# Reshaping a minibinder against sigma-70 region 2

Our target was region 2 of bacterial sigma-70, which helps RNA polymerase recognize promoters. The site was largely helical, with nonpolar side chains flanked by acidic and basic patches.

The target sequence: MTWDTVALIGRAHQGDKEARDILFHENTGLIYSVAHRFLGRGAEMEDLFQIGSIGLLKAVDKFDLSYDVKFSTYAVPMIAGEIKRFLRDDGMLKVSRSIKRKSISHL

The starting minibinder, 78 residues long: MKISKKEIKKLFKKARKLFRNSSRRQKTRIKIYEFLFTSNTSDKLLAFLTKRMYRKQKKIPRSKKFAKFIKILLKIVE

Predicted structure:
């Protein structure tokens, strides 16, 4: 993790919205990389990018500077978790899976 | 942004009602934008994300109702 990233996270945690925006734009590659894993599950890439953006912003807000890990090591799981949660909690993709839909449709 | 946080909350209350019987995808999009517009997200970043969605709706116009809604959001943050 670079000094610039540590300094920007520190500023973002203190309420500096410009630092938060810089961190977001410098790390959109992480969103694309993670979102590709979820293509073909009923969500389009732009939907995955928008959901993943929420995950990245949460990662910026919650990253603990006291830990000796790269920001990306923390952010990738956060982005993936956000995408998984949206796809799972909306229920449509899970309800569309054959086993659960089959059990419900007998009604 | 051009309107108050109270007005934003009222807008999304109306949006949830307007999109109640819409596809799961459209409901998910409403949830995404409600989070973004009611959280501590800068106007510049809101505009960036909203513009991306608006451009997508123009290229593949599948819902006139959602396209109108996203255009309203864009005007609020530009």
């Amino acid at each position: 993790m670079t000094w610039d990233t540590v300094a920007l996270i520190g500023r973002a945690h203190q309420g500096d919205k410009e630092a938060r925006d810089i961190l977001f734009h410098e790390n959109t590659g992480l969103i694309y990389s993670v979102a590709h894993r979820f293509l073909g599950r009923g969500a389009e890439m732009e939907d995955l990018f928008q959901i993943g953006s929420i995950g990245l912003l949460k990662a910026v807000d919650k990253f603990d500077l006291s830990y000796d890990v790269k920001f990306s090591t923390y952010a990738v799981p956060m982005i993936a978790g956000e995408i998984k949660r949206f796809l799972r909690d909306d229920g449509m993709l899970k309800v569309s899976r054959s086993i659960k839909r089959k059990s419900i449709s007998h009604l | 942004m051009k309107i108050s946080k109270k007005e934003i909350k009222k807008l999304f209350k109306k949006a949830r009602k307007l999109f109640r019987n819409s596809s799961r995808r459209q409901k998910t999009r409403i949830k995404i934008y409600e989070f973004l517009f009611t959280s501590n997200t800068s106007d510049k970043l809101l505009a960036f994300l909203t513009k991306r969605m608006y451009r997508k709706q123009k290229k593949i116009p599948r819902s006139k109702k959602f396209a109108k809604f996203i255009k309203i959001l864009l005007k609020i943050v530009e």

All structures and binding outcomes here were computed, not measured.

The binder met the target through its second and third helices and the loop between them. Each mutant was built from the best binder so far, the current lead, and compared with it.

## 1. Arg52→Asn and Lys56→Asn

With Arg52→Asn and Lys56→Asn, predicted association was strongly disfavored relative to the starting design. In helix 3, Arg52 had formed a salt bridge with target Glu46, hydrogen-bonded to target Tyr32 and rested against target Phe49. The short, neutral Asn52 lost all of this, while Asn56 still touched that glutamate. Position 52 seemed the likelier cause, though it was not changed alone.

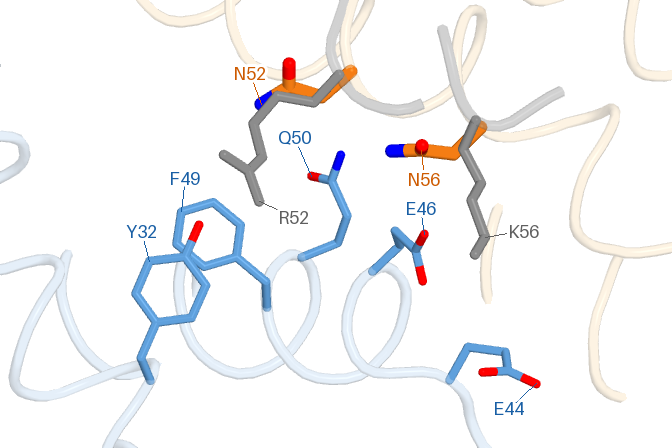
Arg52→Asn and Lys56→Asn near target Tyr32, Glu46 and Phe49, with old side chains gray, new ones orange and target residues blue. Dashes in these pictures mark polar contacts in a single prediction; the text follows the consensus of the predictions, so the two can differ.

## 2. Phe48→Ile and Lys56→Arg

The model said Phe48→Ile with Lys56→Arg greatly weakened the interface. Phe48, in helix 3, had lain against target Phe24, His25 and Phe49, whereas isoleucine only grazed the histidine. Arg56 gained a salt bridge to target Glu44, apparently too little to replace the aromatic packing.

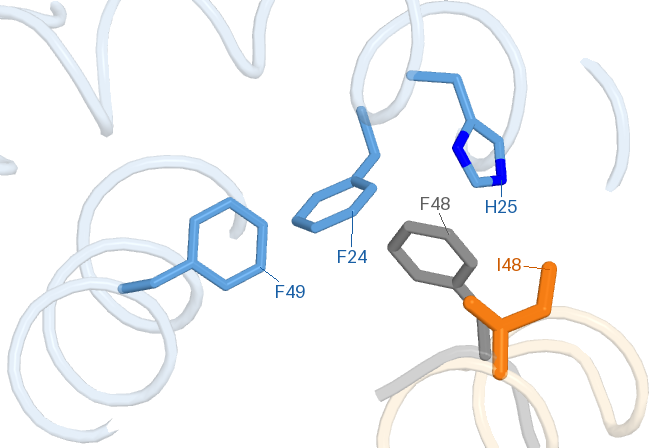
Phe48→Ile beside target Phe24, His25 and Phe49.

## 3. Leu49→Phe

Carrying Leu49→Phe, the binder was predicted to bind far worse than the current lead. Leu49, in helix 3, had nestled against target Phe49, Gln50 and Ser53. The new ring traded target Phe49 for Phe24, and binder Met53 lost target Gln50. Shape probably mattered here as well as hydrophobicity.

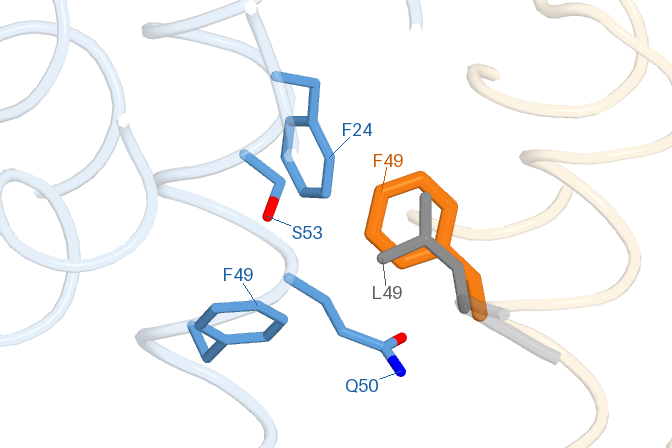
Leu49→Phe among target Phe24, Phe49, Gln50 and Ser53.

## 4. Thr28→Ser and Arg52→His

For the mutant with Thr28→Ser and Arg52→His, computed association was much less favorable. In helix 2, serine lost threonine's hydrogen bond to target Asp90. Histidine found a hydrogen bond to target Gln50 but gave up arginine's bond to target Tyr32 and salt bridge to Glu46. Either substitution could have been costly.

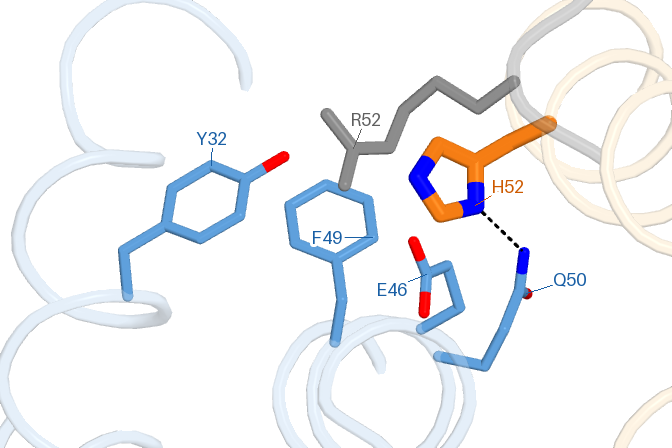
Arg52→His with target Tyr32, Glu46, Phe49 and Gln50.

## 5. Asn40→Tyr and Ser42→Asn

Asn40→Tyr with Ser42→Asn weakened the modelled interface. The original loop residues had hydrogen-bonded to target Lys17, Arg20 and Asp21. Tyrosine instead leaned on target Leu57, and Asn42 merely brushed target Lys17, suggesting that nonpolar contact was a poor exchange for this polar network.

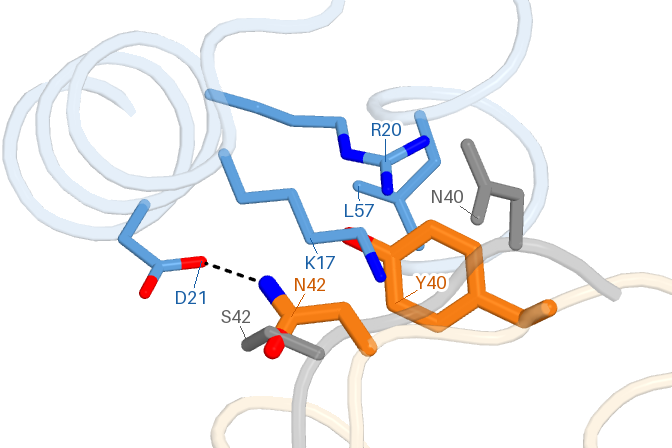
Asn40→Tyr and Ser42→Asn near target Lys17, Arg20, Asp21 and Leu57.

## 6. Thr28→Pro and Leu45→Met

With Thr28→Pro and Leu45→Met, the binder was expected to bind worse. Proline kept touching target Phe86 and Asp90 but lost the hydrogen bond to the latter, and it may have strained helix 2. In helix 3, methionine retained target Phe24 while exchanging the target's nonpolar Leu57 for its charged Asp21.

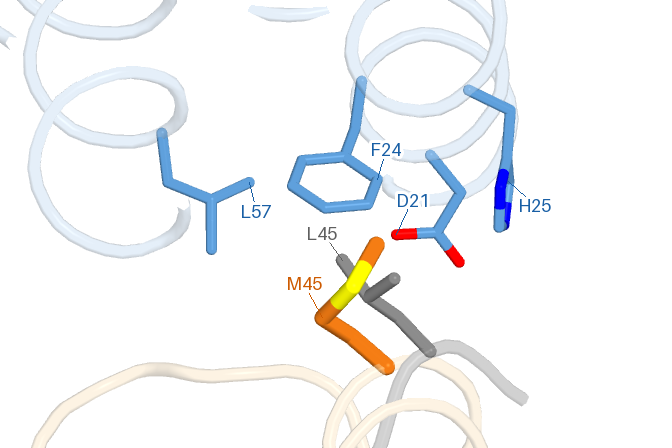
Leu45→Met beside target Asp21, Phe24, His25 and Leu57.

## 7. Phe48→Glu and Leu49→Val

Predicted association was heavily disfavored with Phe48→Glu and Leu49→Val. Glutamate gave up the aromatic contacts and brought its negative charge near target Asp21, a likely repulsion. Valine touched target Ile54 in place of leucine's partners, and the binder shifted on the target.

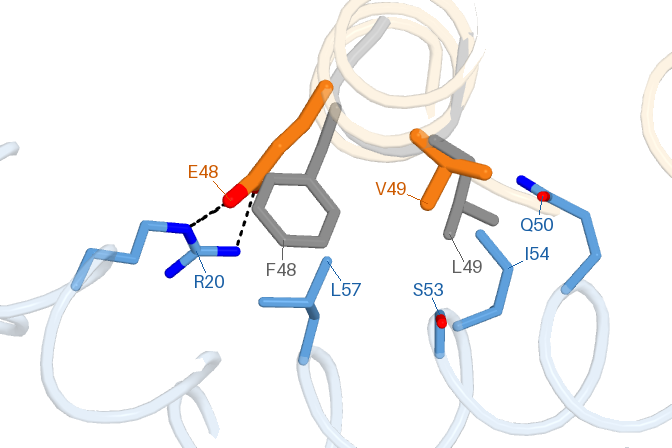
Phe48→Glu and Leu49→Val near target Arg20, Gln50 and Ile54, with the old binder overlaid on the new pose.

## 8. Leu49→Arg

According to the model, Leu49→Arg weakened the interface severely. Arginine reached target Phe24 and hydrogen-bonded to target Gln50, but lost leucine's fit against target Phe49 and Ser53. A long, charged side chain seemed ill suited to this partly nonpolar spot.

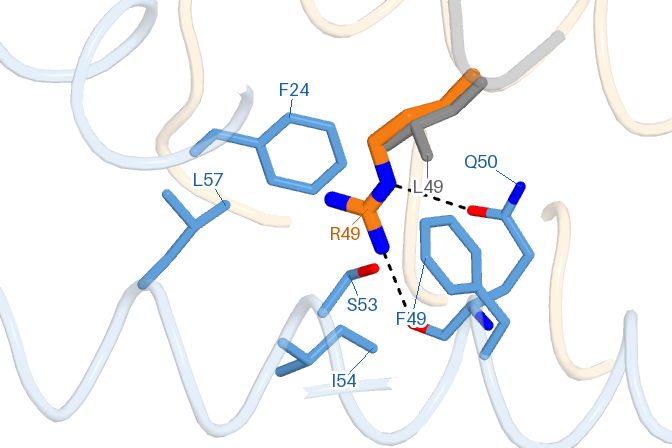
Leu49→Arg among target Phe24, Phe49, Gln50 and Ser53.

## 9. Leu45→Phe

Carrying Leu45→Phe, the binder was predicted to bind much worse. The ring kept leucine's partners, target Phe24 and Leu57, so its own contacts did not explain the result. Its bulk may have disturbed its neighbors, since binder Asn40 and Ser42 lost contacts with target Lys17, and binder Leu49 lost target Ser53.

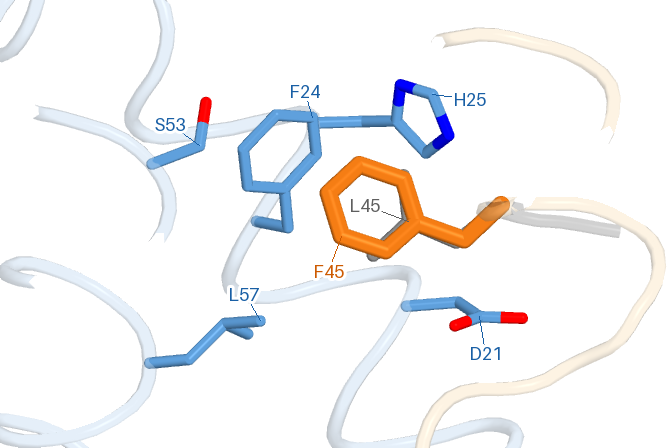
Leu45→Phe near target Phe24, Ser53 and Leu57, with the old binder overlaid on the new pose.

## 10. Ser42→Arg

With Ser42→Arg, computed association was far less favorable than for the current lead. The small loop serine had sat against target Lys17 and hydrogen-bonded to target Asp21. Arginine could in principle have paired with that aspartate, yet it found no lasting partner, perhaps because it was too long.

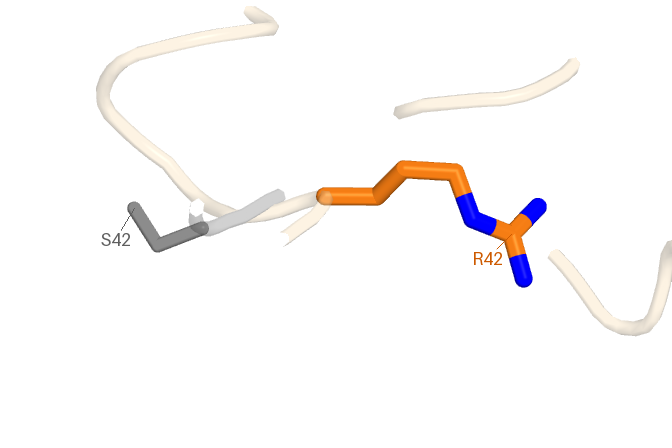
Ser42→Arg, with the old binder overlaid on the new pose and no target residue close enough to draw.

## 11. Phe35→Glu

The model said Phe35→Glu strengthened the interface. Phe35, in helix 2, had rested on target Ile54 and Lys58. Glutamate kept the isoleucine contact and formed salt bridges with target Lys58 and Arg85, which presumably outweighed repulsion from nearby target Glu82. This mutant became the current lead.

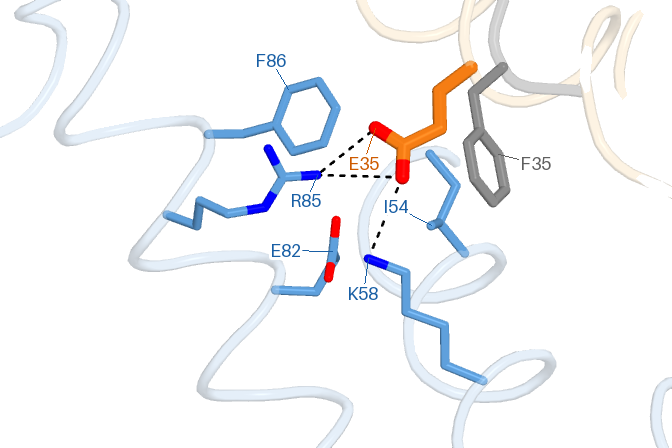
Phe35→Glu with target Ile54, Lys58, Glu82 and Arg85.

## 12. Thr41→Trp and Leu49→Tyr

With Thr41→Trp and Leu49→Tyr added, the binder was expected to bind far worse than the new lead. In the loop, threonine had hardly met the target, while tryptophan reached target Gln50, Ser53 and Leu57. Tyrosine, however, lost leucine's contacts with target Gln50 and Ser53, and binder Asn40 lost its hydrogen bonds. The larger rings may have crowded this area.

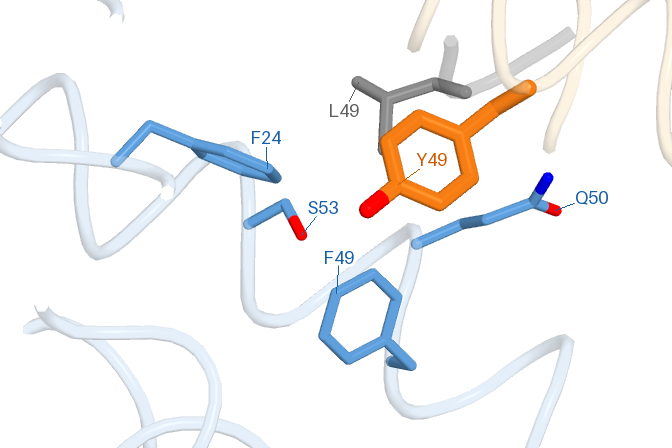
Leu49→Tyr among target Phe24, Phe49, Gln50 and Ser53.

## 13. Arg29→Gln and Thr41→Asp

For the binder carrying Arg29→Gln and Thr41→Asp, predicted association was disfavored. Arg29, in helix 2, had formed salt bridges with target Glu44 and Asp47; glutamine offered only a hydrogen bond to the latter. Asp41 gained a salt bridge to target Arg20, which apparently did not compensate.

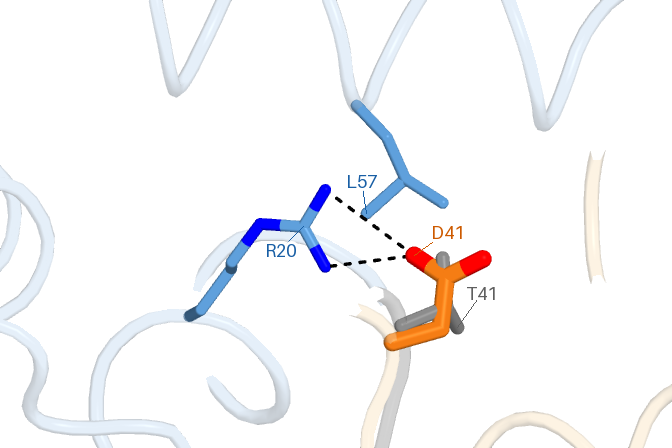
Thr41→Asp near target Arg20 and Leu57.

## 14. Thr28→Met and Gln57→Val

Thr28→Met with Gln57→Val strengthened the modelled interface. Methionine gave up the hydrogen bond to target Asp90 but still touched it and extended to target Asp47 and Ile51. Binder Lys56 also gained a salt bridge to target Glu44. Position 57, in helix 3, had no stable target contact before or after, so methionine's reach was a plausible but unisolated explanation. Both substitutions joined Glu35 in the current lead.

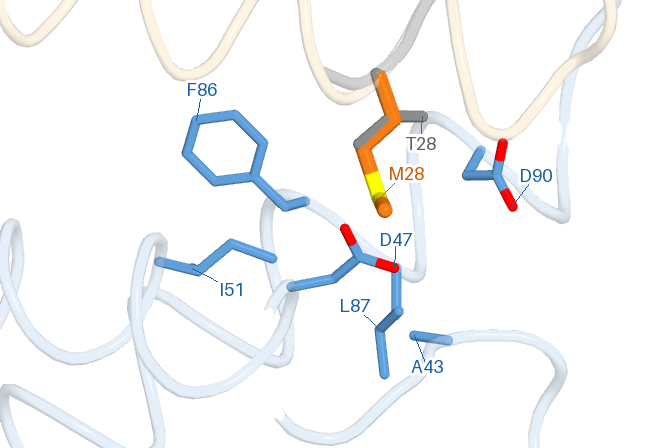
Thr28→Met near target Asp47, Ile51 and Asp90, with the old binder overlaid on the new pose.

## 15. Arg29→Glu and Leu49→Ile

Carrying Arg29→Glu and Leu49→Ile, the binder was predicted to bind far worse than the current lead. The charge reversal removed arginine's salt bridges and set an acid beside target Asp47. Isoleucine, branched differently from leucine, touched target Phe24 instead of Phe49 and Ser53. Both charge and shape may have contributed.

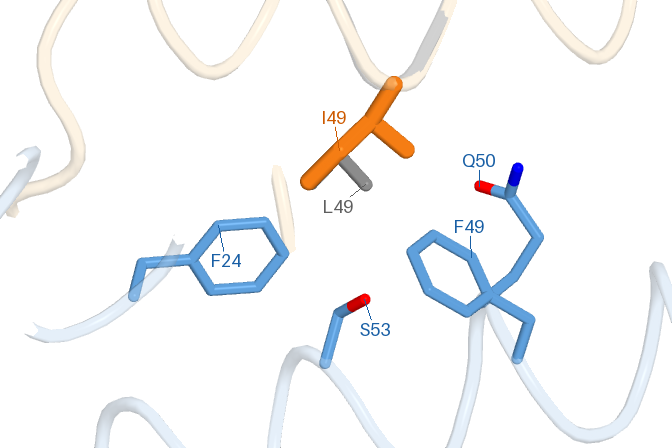
Leu49→Ile among target Phe24, Phe49, Gln50 and Ser53.

## 16. Met28→Arg and Lys31→Asp

With Met28→Arg and Lys31→Asp, computed association was less favorable. Arginine made a salt bridge to target Asp90 but lost methionine's contacts with target Asp47 and Ile51. Also in helix 2, Asp31 settled against target Phe86, which lysine had only skimmed. The lost packing, or an acid beside an aromatic ring, could have offset the new ion pair.

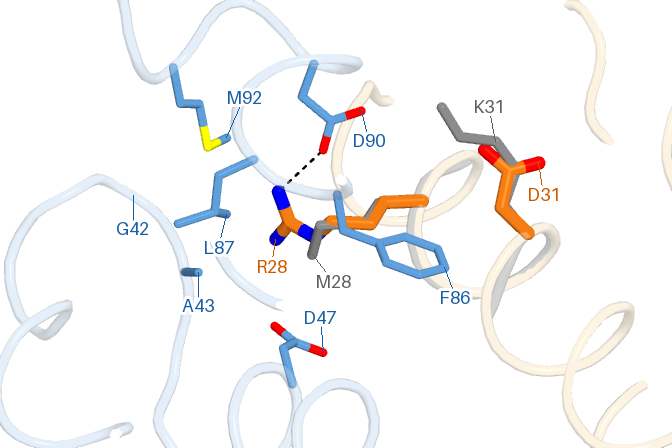
Met28→Arg and Lys31→Asp near target Asp47, Phe86 and Asp90.

## What this target wants from a binder

The best design overall was mutant 14, which carried Thr28→Met, Phe35→Glu and Gln57→Val and was predicted to bind better than the start.

Its sequence: MKISKKEIKKLFKKARKLFRNSSRRQKMRIKIYEELFTSNTSDKLLAFLTKRMYRKVKKIPRSKKFAKFIKILLKIVE

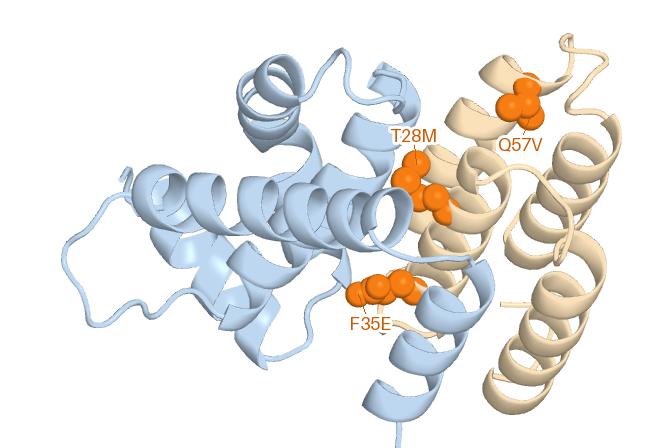
The final complex, with the target pale blue, the binder pale orange and side chains that differ from the start as orange spheres.

In the binder's third helix, the predictions favored closely fitted nonpolar side chains: leucine at 45 and 49 and phenylalanine at 48, facing target Phe24, Phe49 and Leu57. In the loop, they favored small hydrogen-bonding residues, Asn40 and Ser42.

Around these, they favored complementary charges: binder Arg29 and Arg52 against target Glu44, Glu46 and Asp47, and binder Glu35 against target Lys58 and Arg85. Methionine at binder position 28, reaching target Ile51, also appeared useful. Only Glu35 improved the prediction as a lone substitution; the evidence for positions 28, 29, 48 and 52 came from paired changes.

The predictions argued against extra bulk at binder positions 42 and 45, acids at 29 and 48, and replacing Leu49, where every mutant tried fared far worse.